# Fitting an antibody to an FHA domain

A loop histidine, flanked by an arginine and a proline, marks this site on an FHA domain-containing protein from Pseudomonadota. The binder is an antibody Fv.

Target sequence: MAILAQLVDDVVVSKFDLKPGQLTIGRHPDNDVMIDDISVSGHHAVIEVVSSKYLDGALEFFIVDKGSKNGTFINEQSVNERERLVDGDVVRLAWNKFKLIDDGGNQLASTAHVLQ

Starting design: VH: QVQLVQSGAEVKKPGASVKVSCKASGYTFTYVTDNWVRQAPGQGLEWMGWINADLDKEDYAQKVQGRVTMTADTSTSTAYMDLRSLRSDDTAVYYCARIDYNDDSYLMDVWGQGTTVTVSS VL: DIVMTQTPLSLSVTPGQPASISCKSSQSLKRPSGFTYFYWYLQKPGQPPQLLIYEISKRFSGVPDRFSGSGSGTDFTLKISRVEAEDVGIYYCMQIQNRKRTFGQGTKVEIK

Predicted starting complex, target first:
């Protein structure tokens, strides 16, 4: 299963399921992830969730900045338009941080975690 | 200038379905949210739901959940509201109203002219 | 679900006199960001609704300055400083939260 975890002071405060389709993020109350922060644009960004062509049950993730006023970042690097996200990436929308967690559909990653 | 033009009046029997259309003309934005609002004779405004076809998102009012389907054809800038299992208390004027999802003010400021649906035995 | 309650439901006003309409929400609409999705609409006879006020107190384009909105939290007010014949109709408050929209019952304003 894949989730987007909202972070406050590095602590997870909310979790949002990532399913095939689009996850909308912004200040408007109609977004899937509503951020009640004036620094966040009404329609700030979208996370695209796509089924992999190569692995059954695997998901690919992309973040798309929708012309945000204060920017979208992956691991503190600015997103111009559309960028790939991978497990463990930290996404920041203005001053609001999220972490992508994808350990569903990856049995080898789960096994390696147990052995550590 | 953006205008919303709705389909014509409908007369239906109880148990039938109705599909109302709402076509935008003039300049249109991507990521529009089309709301449907109805008004029974002598009554107030009742929100029914919204659809944003570009984002594949929708939400419906509890009172009509299960009986309504909202769709849109982005290539023709046309939204549709399909209401099933009609009852006499579905008699109303049905309005479409649009929000530009990209506008931070989030205004429901563009309304169609309304479509009268009459359900009578 | 948020319920919006308007008072009065009907109002008769002498031309040129002020009018005041109250709208109360069942839950606070106050947001930490300060951005409140609260609106006033006028529906003139035989017409669709038209937007008057957004974000509690901001007049929509073309709306005369005799219309003013105020309030916060659960209590909101629309005032018309000098009612004119063209102001006749039904006034609705509306809010957006949690993907839902809710209208008040409406306040009919008439000239006496």
């Amino acid at each position: 299963m894949a989730i987007l975890a909202q972070l406050v002071d590095d602590v997870v405060v909310s979790k949002f399921d990532l399913k095939p389709g689009q996850l909308t993020i912004g200040r408007h109350p109609d977004n899937d992830v509503m951020i009640d922060d004036i620094s966040v644009s009404g329609h700030h960004a979208v996370i695209e969730v796509v089924s992999s062509k190569y692995l059954d049950g695997a998901l690919e993730f992309f973040i798309v900045d929708k012309g945000s006023k204060n920017g979208t970042f992956i691991n503190e690097q600015s997103v111009n338009e559309r960028e790939r996200l991978v497990d463990g990436d930290v996404v920041r929308l203005a001053w609001n941080k999220f972490k992508l967690i994808d350990d569903g559909g990856n049995q080898l990653a789960s096994t390696a975690h147990v052995l550590q | 200038q953006v205008q919303l033009v709705q389909s014509g009046a409908e007369v239906k029997k109880p148990g039938a379905s109705v599909k109302v259309s709402c076509k935008a003309s003039g300049y249109t934005f991507t990521y529009v949210t089309d709301n449907w609002v109805r008004q029974a004779p002598g009554q107030g405004l009742e929100w029914m739901g919204w659809i944003n076809a570009d984002l594949d998102k929708e939400d419906y009012a509890q009172k009509v959940q299960g009986r309504v389907t909202m769709t849109a054809d982005t290539s023709t800038s046309t939204a549709y509201m399909d209401l099933r299992s009609l009852r006499s208390d579905d008699t109303a004027v049905y309005y479409c109203a649009r929000i530009d999802y990209n506008d931070d003010s989030y205004l429901m400021d563009v309304w169609g002219q309304g479509t009268t649906v009459t359900v009578s035995s | 679900d948020i319920v919006m309650t308007q008072t009065p439901l009907s109002l008769s006003v002498t031309p040129g006199q002020p009018a005041s309409i109250s709208c109360k929400s069942s839950q606070s609409l106050k947001r930490p960001s300060g951005f409140t999705y609260f609106y006033w609409y006028l529906q003139k006879p035989g017409q669709p609704p038209q937007l008057l006020i957004y974000e509690i107190s901001k007049r929509f384009s073309g709306v005369p300055d005799r219309f003013s909105g105020s309030g916060s939290g659960t209590d909101f007010t629309l005032k018309i400083s000098r009612v004119e014949a063209e102001d006749v109709g039904i006034y609705y408050c509306m809010q957006i939260q949690n993907r839902k929209r809710t209208f008040g019952q409406g306040t009919k304003v008439e000239i006496k």

All structures and outcomes here are computed, not measured. Numbering is sequential along each chain. Each mutant is built on and compared with the reference, the best design so far, beginning with the starting design.

## Heavy-chain D104N and light-chain N98F

Would D104N with N98F disrupt binding? Yes, predicted binding is weaker.

Heavy-chain D104, in CDR-H3, forms salt bridges with target R27 and K69. Asparagine keeps the hydrogen bond to the target's G42 backbone but loses the bridges. Light-chain position 98 only grazes target P29 either way, so the missing charge is the likelier cause.

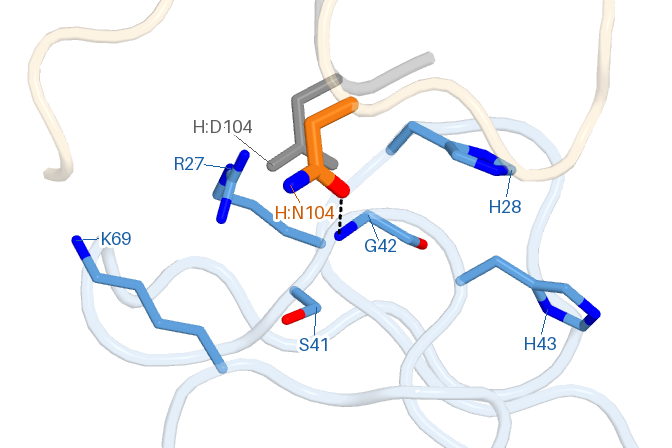
Heavy-chain D104N near target R27, G42 and K69, with the old side chain gray, the new one orange and target residues blue. Each close-up shows one of several predicted models, with close polar atoms joined by dashes; the discussion ignores those that don't recur across predictions.

## Light-chain I96F and R99K

Does I96F with R99K weaken or strengthen the grip? Neither: the modelled grip is essentially unchanged, and the reference stays.

In CDR-L3, phenylalanine extends the packing from target P29 to D30. Lysine trades arginine's salt bridge with target D32 for hydrogen bonds to the P29 and N31 backbone. Gains and losses may cancel.

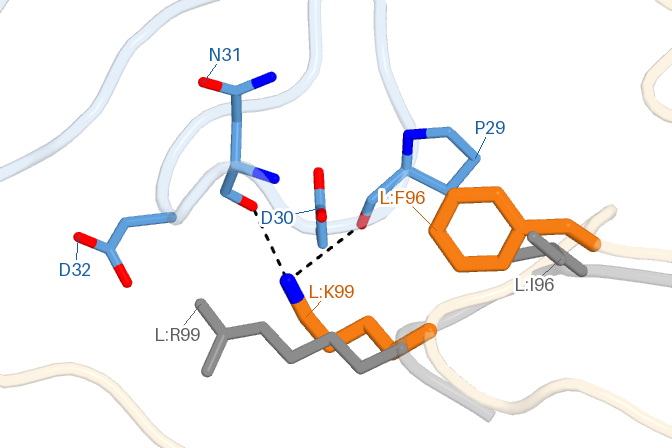
Light-chain I96F and R99K beside target P29 through D32.

## Heavy-chain D104Y and Y106I

What is the verdict on D104Y with Y106I? Unfavorable: predicted binding is far weaker.

Heavy-chain Y106 lies against target H28 and D30 and hydrogen-bonds to D30. This mutant removes that ring and hydroxyl along with the charge of heavy-chain D104. No reliable binding arrangement emerges, so the new contacts are unknown.

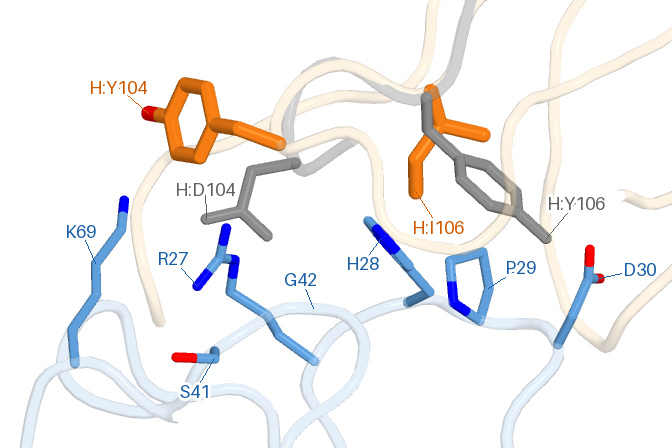
Heavy-chain D104Y and Y106I laid onto the earlier design's pose, near target R27, H28, D30 and K69.

## Heavy-chain D104I and light-chain Y37F

Should you expect D104I with Y37F to boost binding? No, expect a steep decline.

Isoleucine cannot pair with target R27 and K69, and phenylalanine lacks the hydroxyl that light-chain Y37 offers target H28. Either loss could matter, but the mutant cannot be placed on the target with confidence.

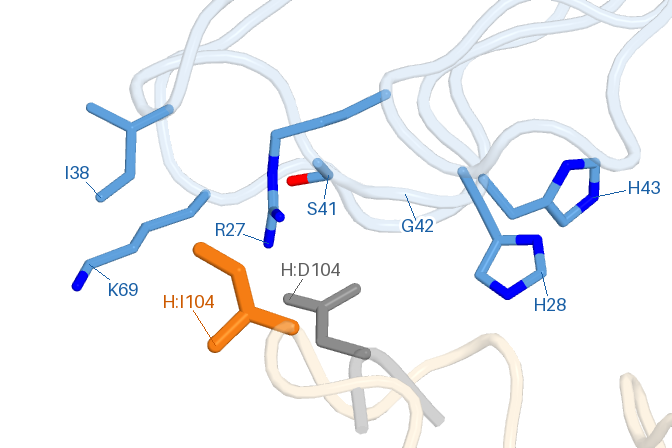
Heavy-chain D104I with target R27, G42 and K69.

## Light-chain R31L and F35Y

How would you describe the impact of R31L with F35Y? Positive, by prediction, and this mutant becomes the reference.

In CDR-L1, leucine still rests on target M34 and D36 but gives up arginine's salt bridge to D36 and hydrogen bond to the R27 backbone. Tyrosine touches target R27 more lightly than phenylalanine does. Elsewhere, heavy-chain Y31 reaches target K66 and the CDR-H3 hydrogen bonds rearrange. A nonpolar neighbor may suit the methionine, though the local contacts do not explain the gain.

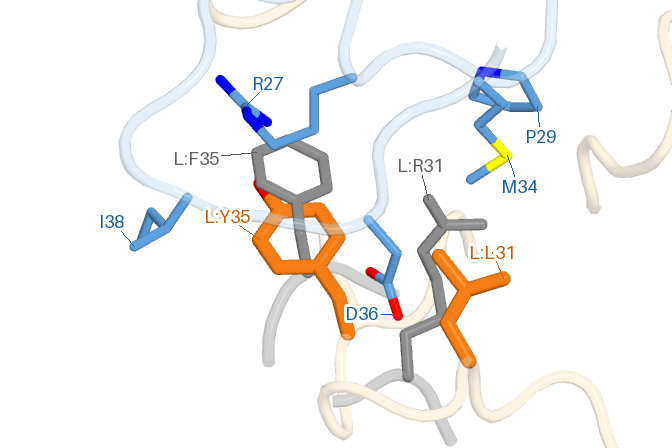
Light-chain R31L and F35Y near target R27, M34 and D36.

## Heavy-chain K57R and light-chain S33T

Would you agree that K57R with S33T beats the reference? The prediction disagrees: it binds worse.

Arginine, like lysine, bonds to the target's Q22 backbone and pairs with D32. Threonine keeps serine's hydrogen bonds to target D36 and adds packing there. Both replacements are bulkier, but the contacts offer no clear reason for the decline.

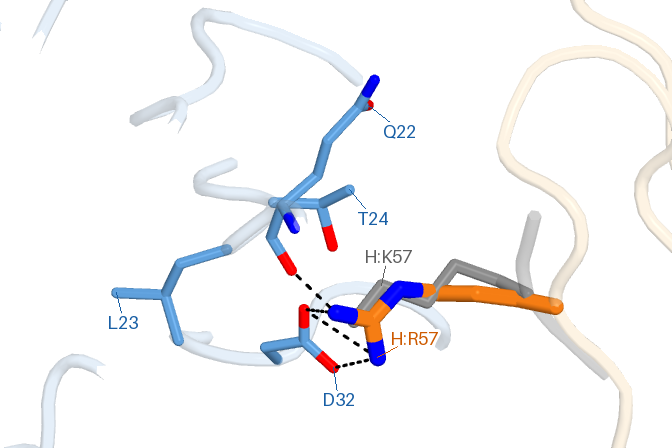
Heavy-chain K57R beside target Q22, T24 and D32.

## Heavy-chain L55Y and light-chain P32K

Would L55Y with P32K disrupt binding? No, it enhances predicted binding, and both replacements carry forward.

In CDR-H2, leucine contacts only target T24. Tyrosine spreads across the target's strand residues Q22, T24 and V46 and reaches H43, adding a hydrogen bond there. A broad ring with a polar tip plausibly suits this mixed surface. Lysine, which unlike proline has a backbone NH, gains a backbone hydrogen bond to target D36. Either replacement may contribute.

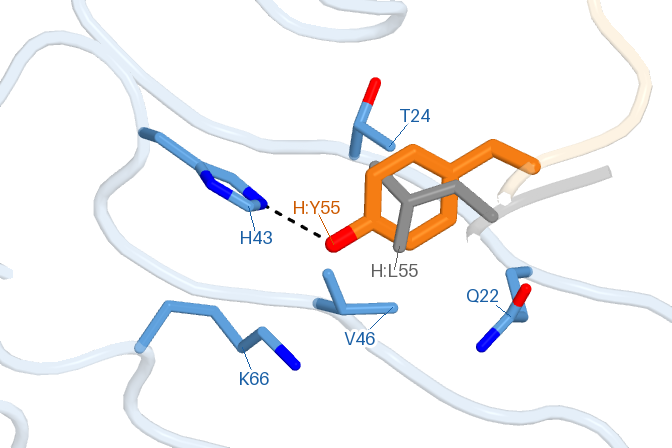
Heavy-chain L55Y with target Q22, T24, H43 and V46.

## Heavy-chain Y31F and light-chain R101N

Does Y31F with R101N weaken or strengthen the grip? It greatly weakens the modelled grip.

Phenylalanine loses tyrosine's hydrogen bond to target K66 and its packing against H43. Asparagine loses arginine's salt bridge with target D30 and finds no lasting contact. Heavy-chain Y55 also lets go of target Q22 and H43, so the damage may have several sources.

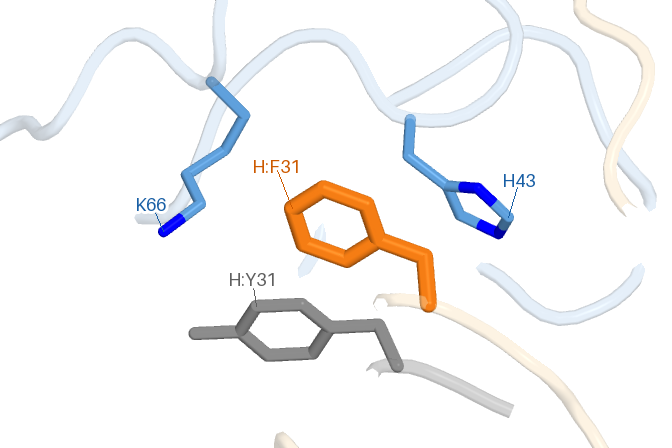
Heavy-chain Y31F near target H43 and K66.

## Light-chain Y37S and R99K

What is the verdict on Y37S with R99K? Unfavorable: computed binding is much weaker.

Serine still touches target P29 and gains a hydrogen bond to H28, while lysine keeps the salt bridge with target D32. Losses appear elsewhere, including heavy-chain W50's packing against target D30. The tyrosine ring may brace neighboring loops, although the contacts do not establish this.

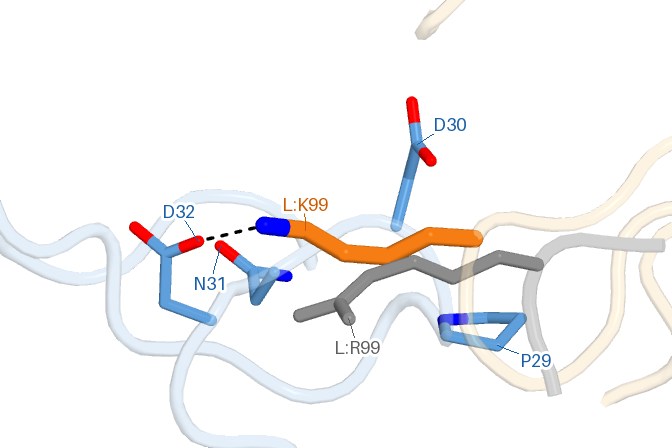
Light-chain R99K beside target P29, D30 and D32.

## Light-chain L31W and R99Y

Should you expect L31W with R99Y to boost binding? No, expect a decline.

Tryptophan adds target P29 to leucine's contacts with M34 and D36. Tyrosine meets target D30 and the N31 backbone but cannot make arginine's salt bridge with D32. The extra packing may not repay the lost charge at this acidic loop.

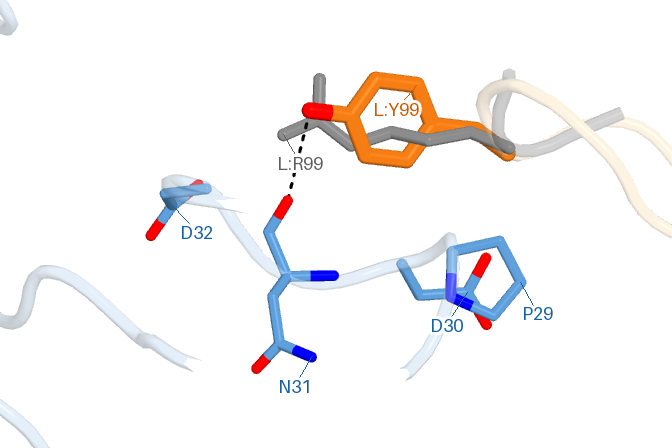
Light-chain R99Y beside target D30, N31 and D32.

## Light-chain K30Y and R99K

How would you describe the impact of K30Y with R99K? Positive in the prediction, making this the new reference.

Light-chain K99 preserves the salt bridge with target D32, adding packing against D30 and a backbone-to-backbone hydrogen bond with P29. Light-chain Y37 regains its bond to target H28. Light-chain position 30 has no persistent target contact before or after. Still, R99K also appears in an unchanged and a much weaker mutant, so it cannot take sole credit.

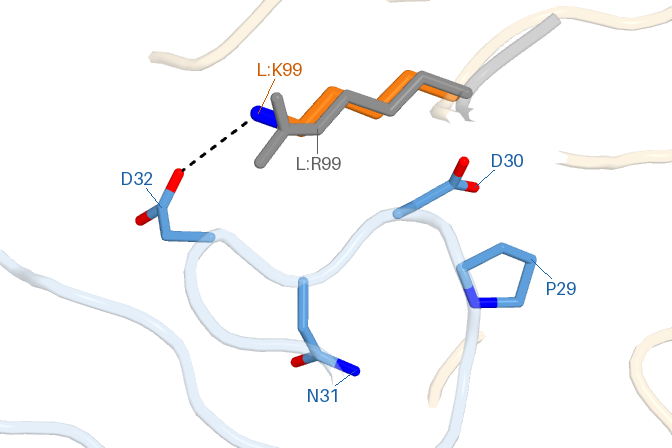
Light-chain R99K with target P29 through D32.

## Heavy-chain D54E and E58A

Would you agree that D54E with E58A makes a better binder? The prediction disagrees: it is about equal, and the reference stays.

Aspartate only brushes target Q22, whereas the longer glutamate forms a salt bridge with target K66. Heavy-chain position 58 makes no stable contact either way. The new bridge may barely offset the cost of shedding water.

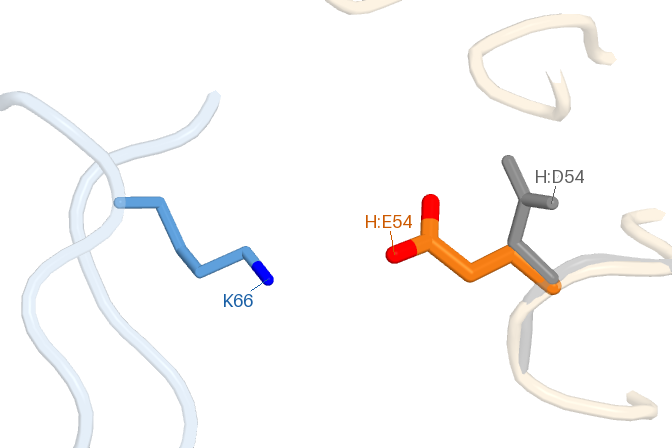
Heavy-chain D54E with target K66.

## Heavy-chain Y106N and light-chain S33R

Would Y106N with S33R disrupt binding? Yes, predicted binding drops sharply.

Asparagine loses tyrosine's close packing against target H28 and D30 and its hydrogen bond to D30. Serine nestles against target D36, D37 and I38 and hydrogen-bonds to D36, whereas arginine only skims that loop. Despite its complementary charge, it is probably too large.

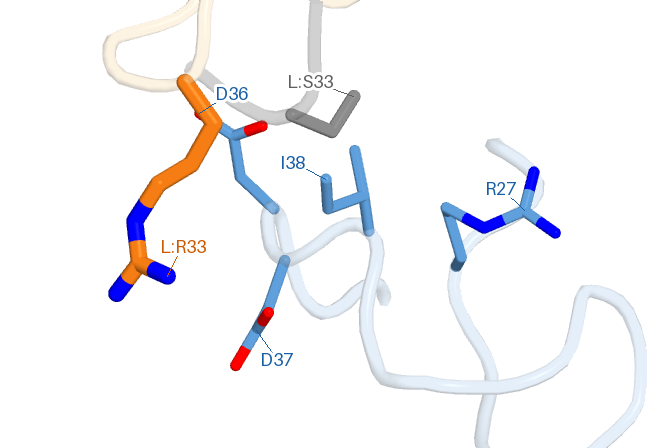
Light-chain S33R near target D36, D37 and I38.

## Light-chain L31F and K32F

Does L31F with K32F weaken or strengthen the grip? Neither: the computed grip is much the same, and the reference is kept.

Light-chain F31 covers target M34 and D36 as leucine does. Light-chain F32 loses lysine's packing but keeps the backbone hydrogen bond to target D36, suggesting that the backbone matters more here than the side chain.

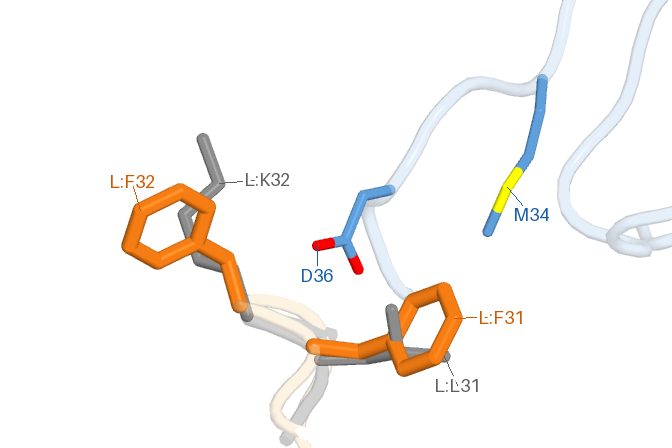
Light-chain L31F and K32F beside target M34 and D36.

## Heavy-chain Y106L and light-chain R101K

What is the verdict on Y106L with R101K? Unfavorable: modelled binding is weaker.

Leucine lies against target H28, P29 and D30 but cannot supply tyrosine's hydrogen bond. Lysine keeps the salt bridge with target D30, while heavy-chain W50 loses its packing there. The missing hydroxyl, the loss of arginine's broader charged group, or both could be responsible.

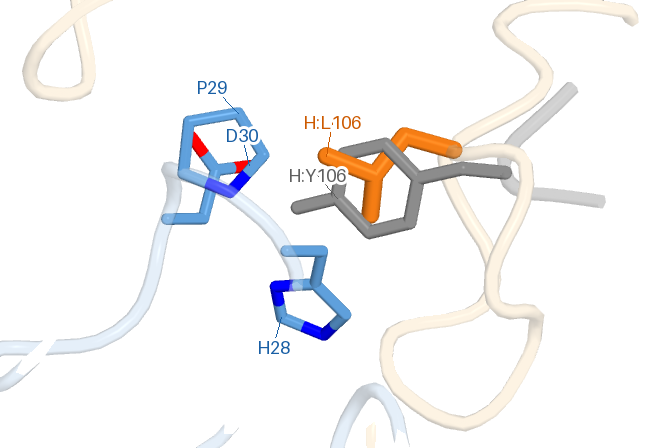
Heavy-chain Y106L near target H28, P29 and D30.

## What this target wants

The best design carries heavy-chain L55Y and light-chain K30Y, R31L, P32K, F35Y and R99K. It is predicted to bind far better than the start, with a confidently modelled interface.

Final design: VH: QVQLVQSGAEVKKPGASVKVSCKASGYTFTYVTDNWVRQAPGQGLEWMGWINADYDKEDYAQKVQGRVTMTADTSTSTAYMDLRSLRSDDTAVYYCARIDYNDDSYLMDVWGQGTTVTVSS VL: DIVMTQTPLSLSVTPGQPASISCKSSQSLYLKSGYTYFYWYLQKPGQPPQLLIYEISKRFSGVPDRFSGSGSGTDFTLKISRVEAEDVGIYYCMQIQNKKRTFGQGTKVEIK

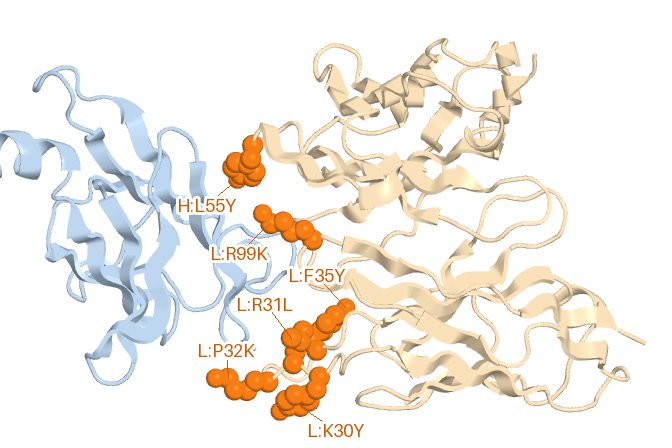
The final complex, with the target pale blue, the binder pale orange and side chains that differ from the start as orange spheres.

Replacements come in pairs, so preferences at single positions remain inferences. The predictions favor matched charges: heavy-chain D104 facing target R27 and K69, light-chain R101 facing target D30, and heavy-chain K57 and a positive light-chain residue 99 facing target D32.

They also favor tyrosines that both pack and hydrogen-bond: heavy-chain Y106 and light-chain Y37 around target H28, and heavy-chain Y55 across the strands beside target H43. Near target D36, they favor a light chain with leucine or phenylalanine at 31, an available backbone NH at 32 and a small serine at 33.

By these predictions, avoid neutralizing those charges, trimming those tyrosines or enlarging light-chain S33, and do not assume that a conservative replacement is harmless.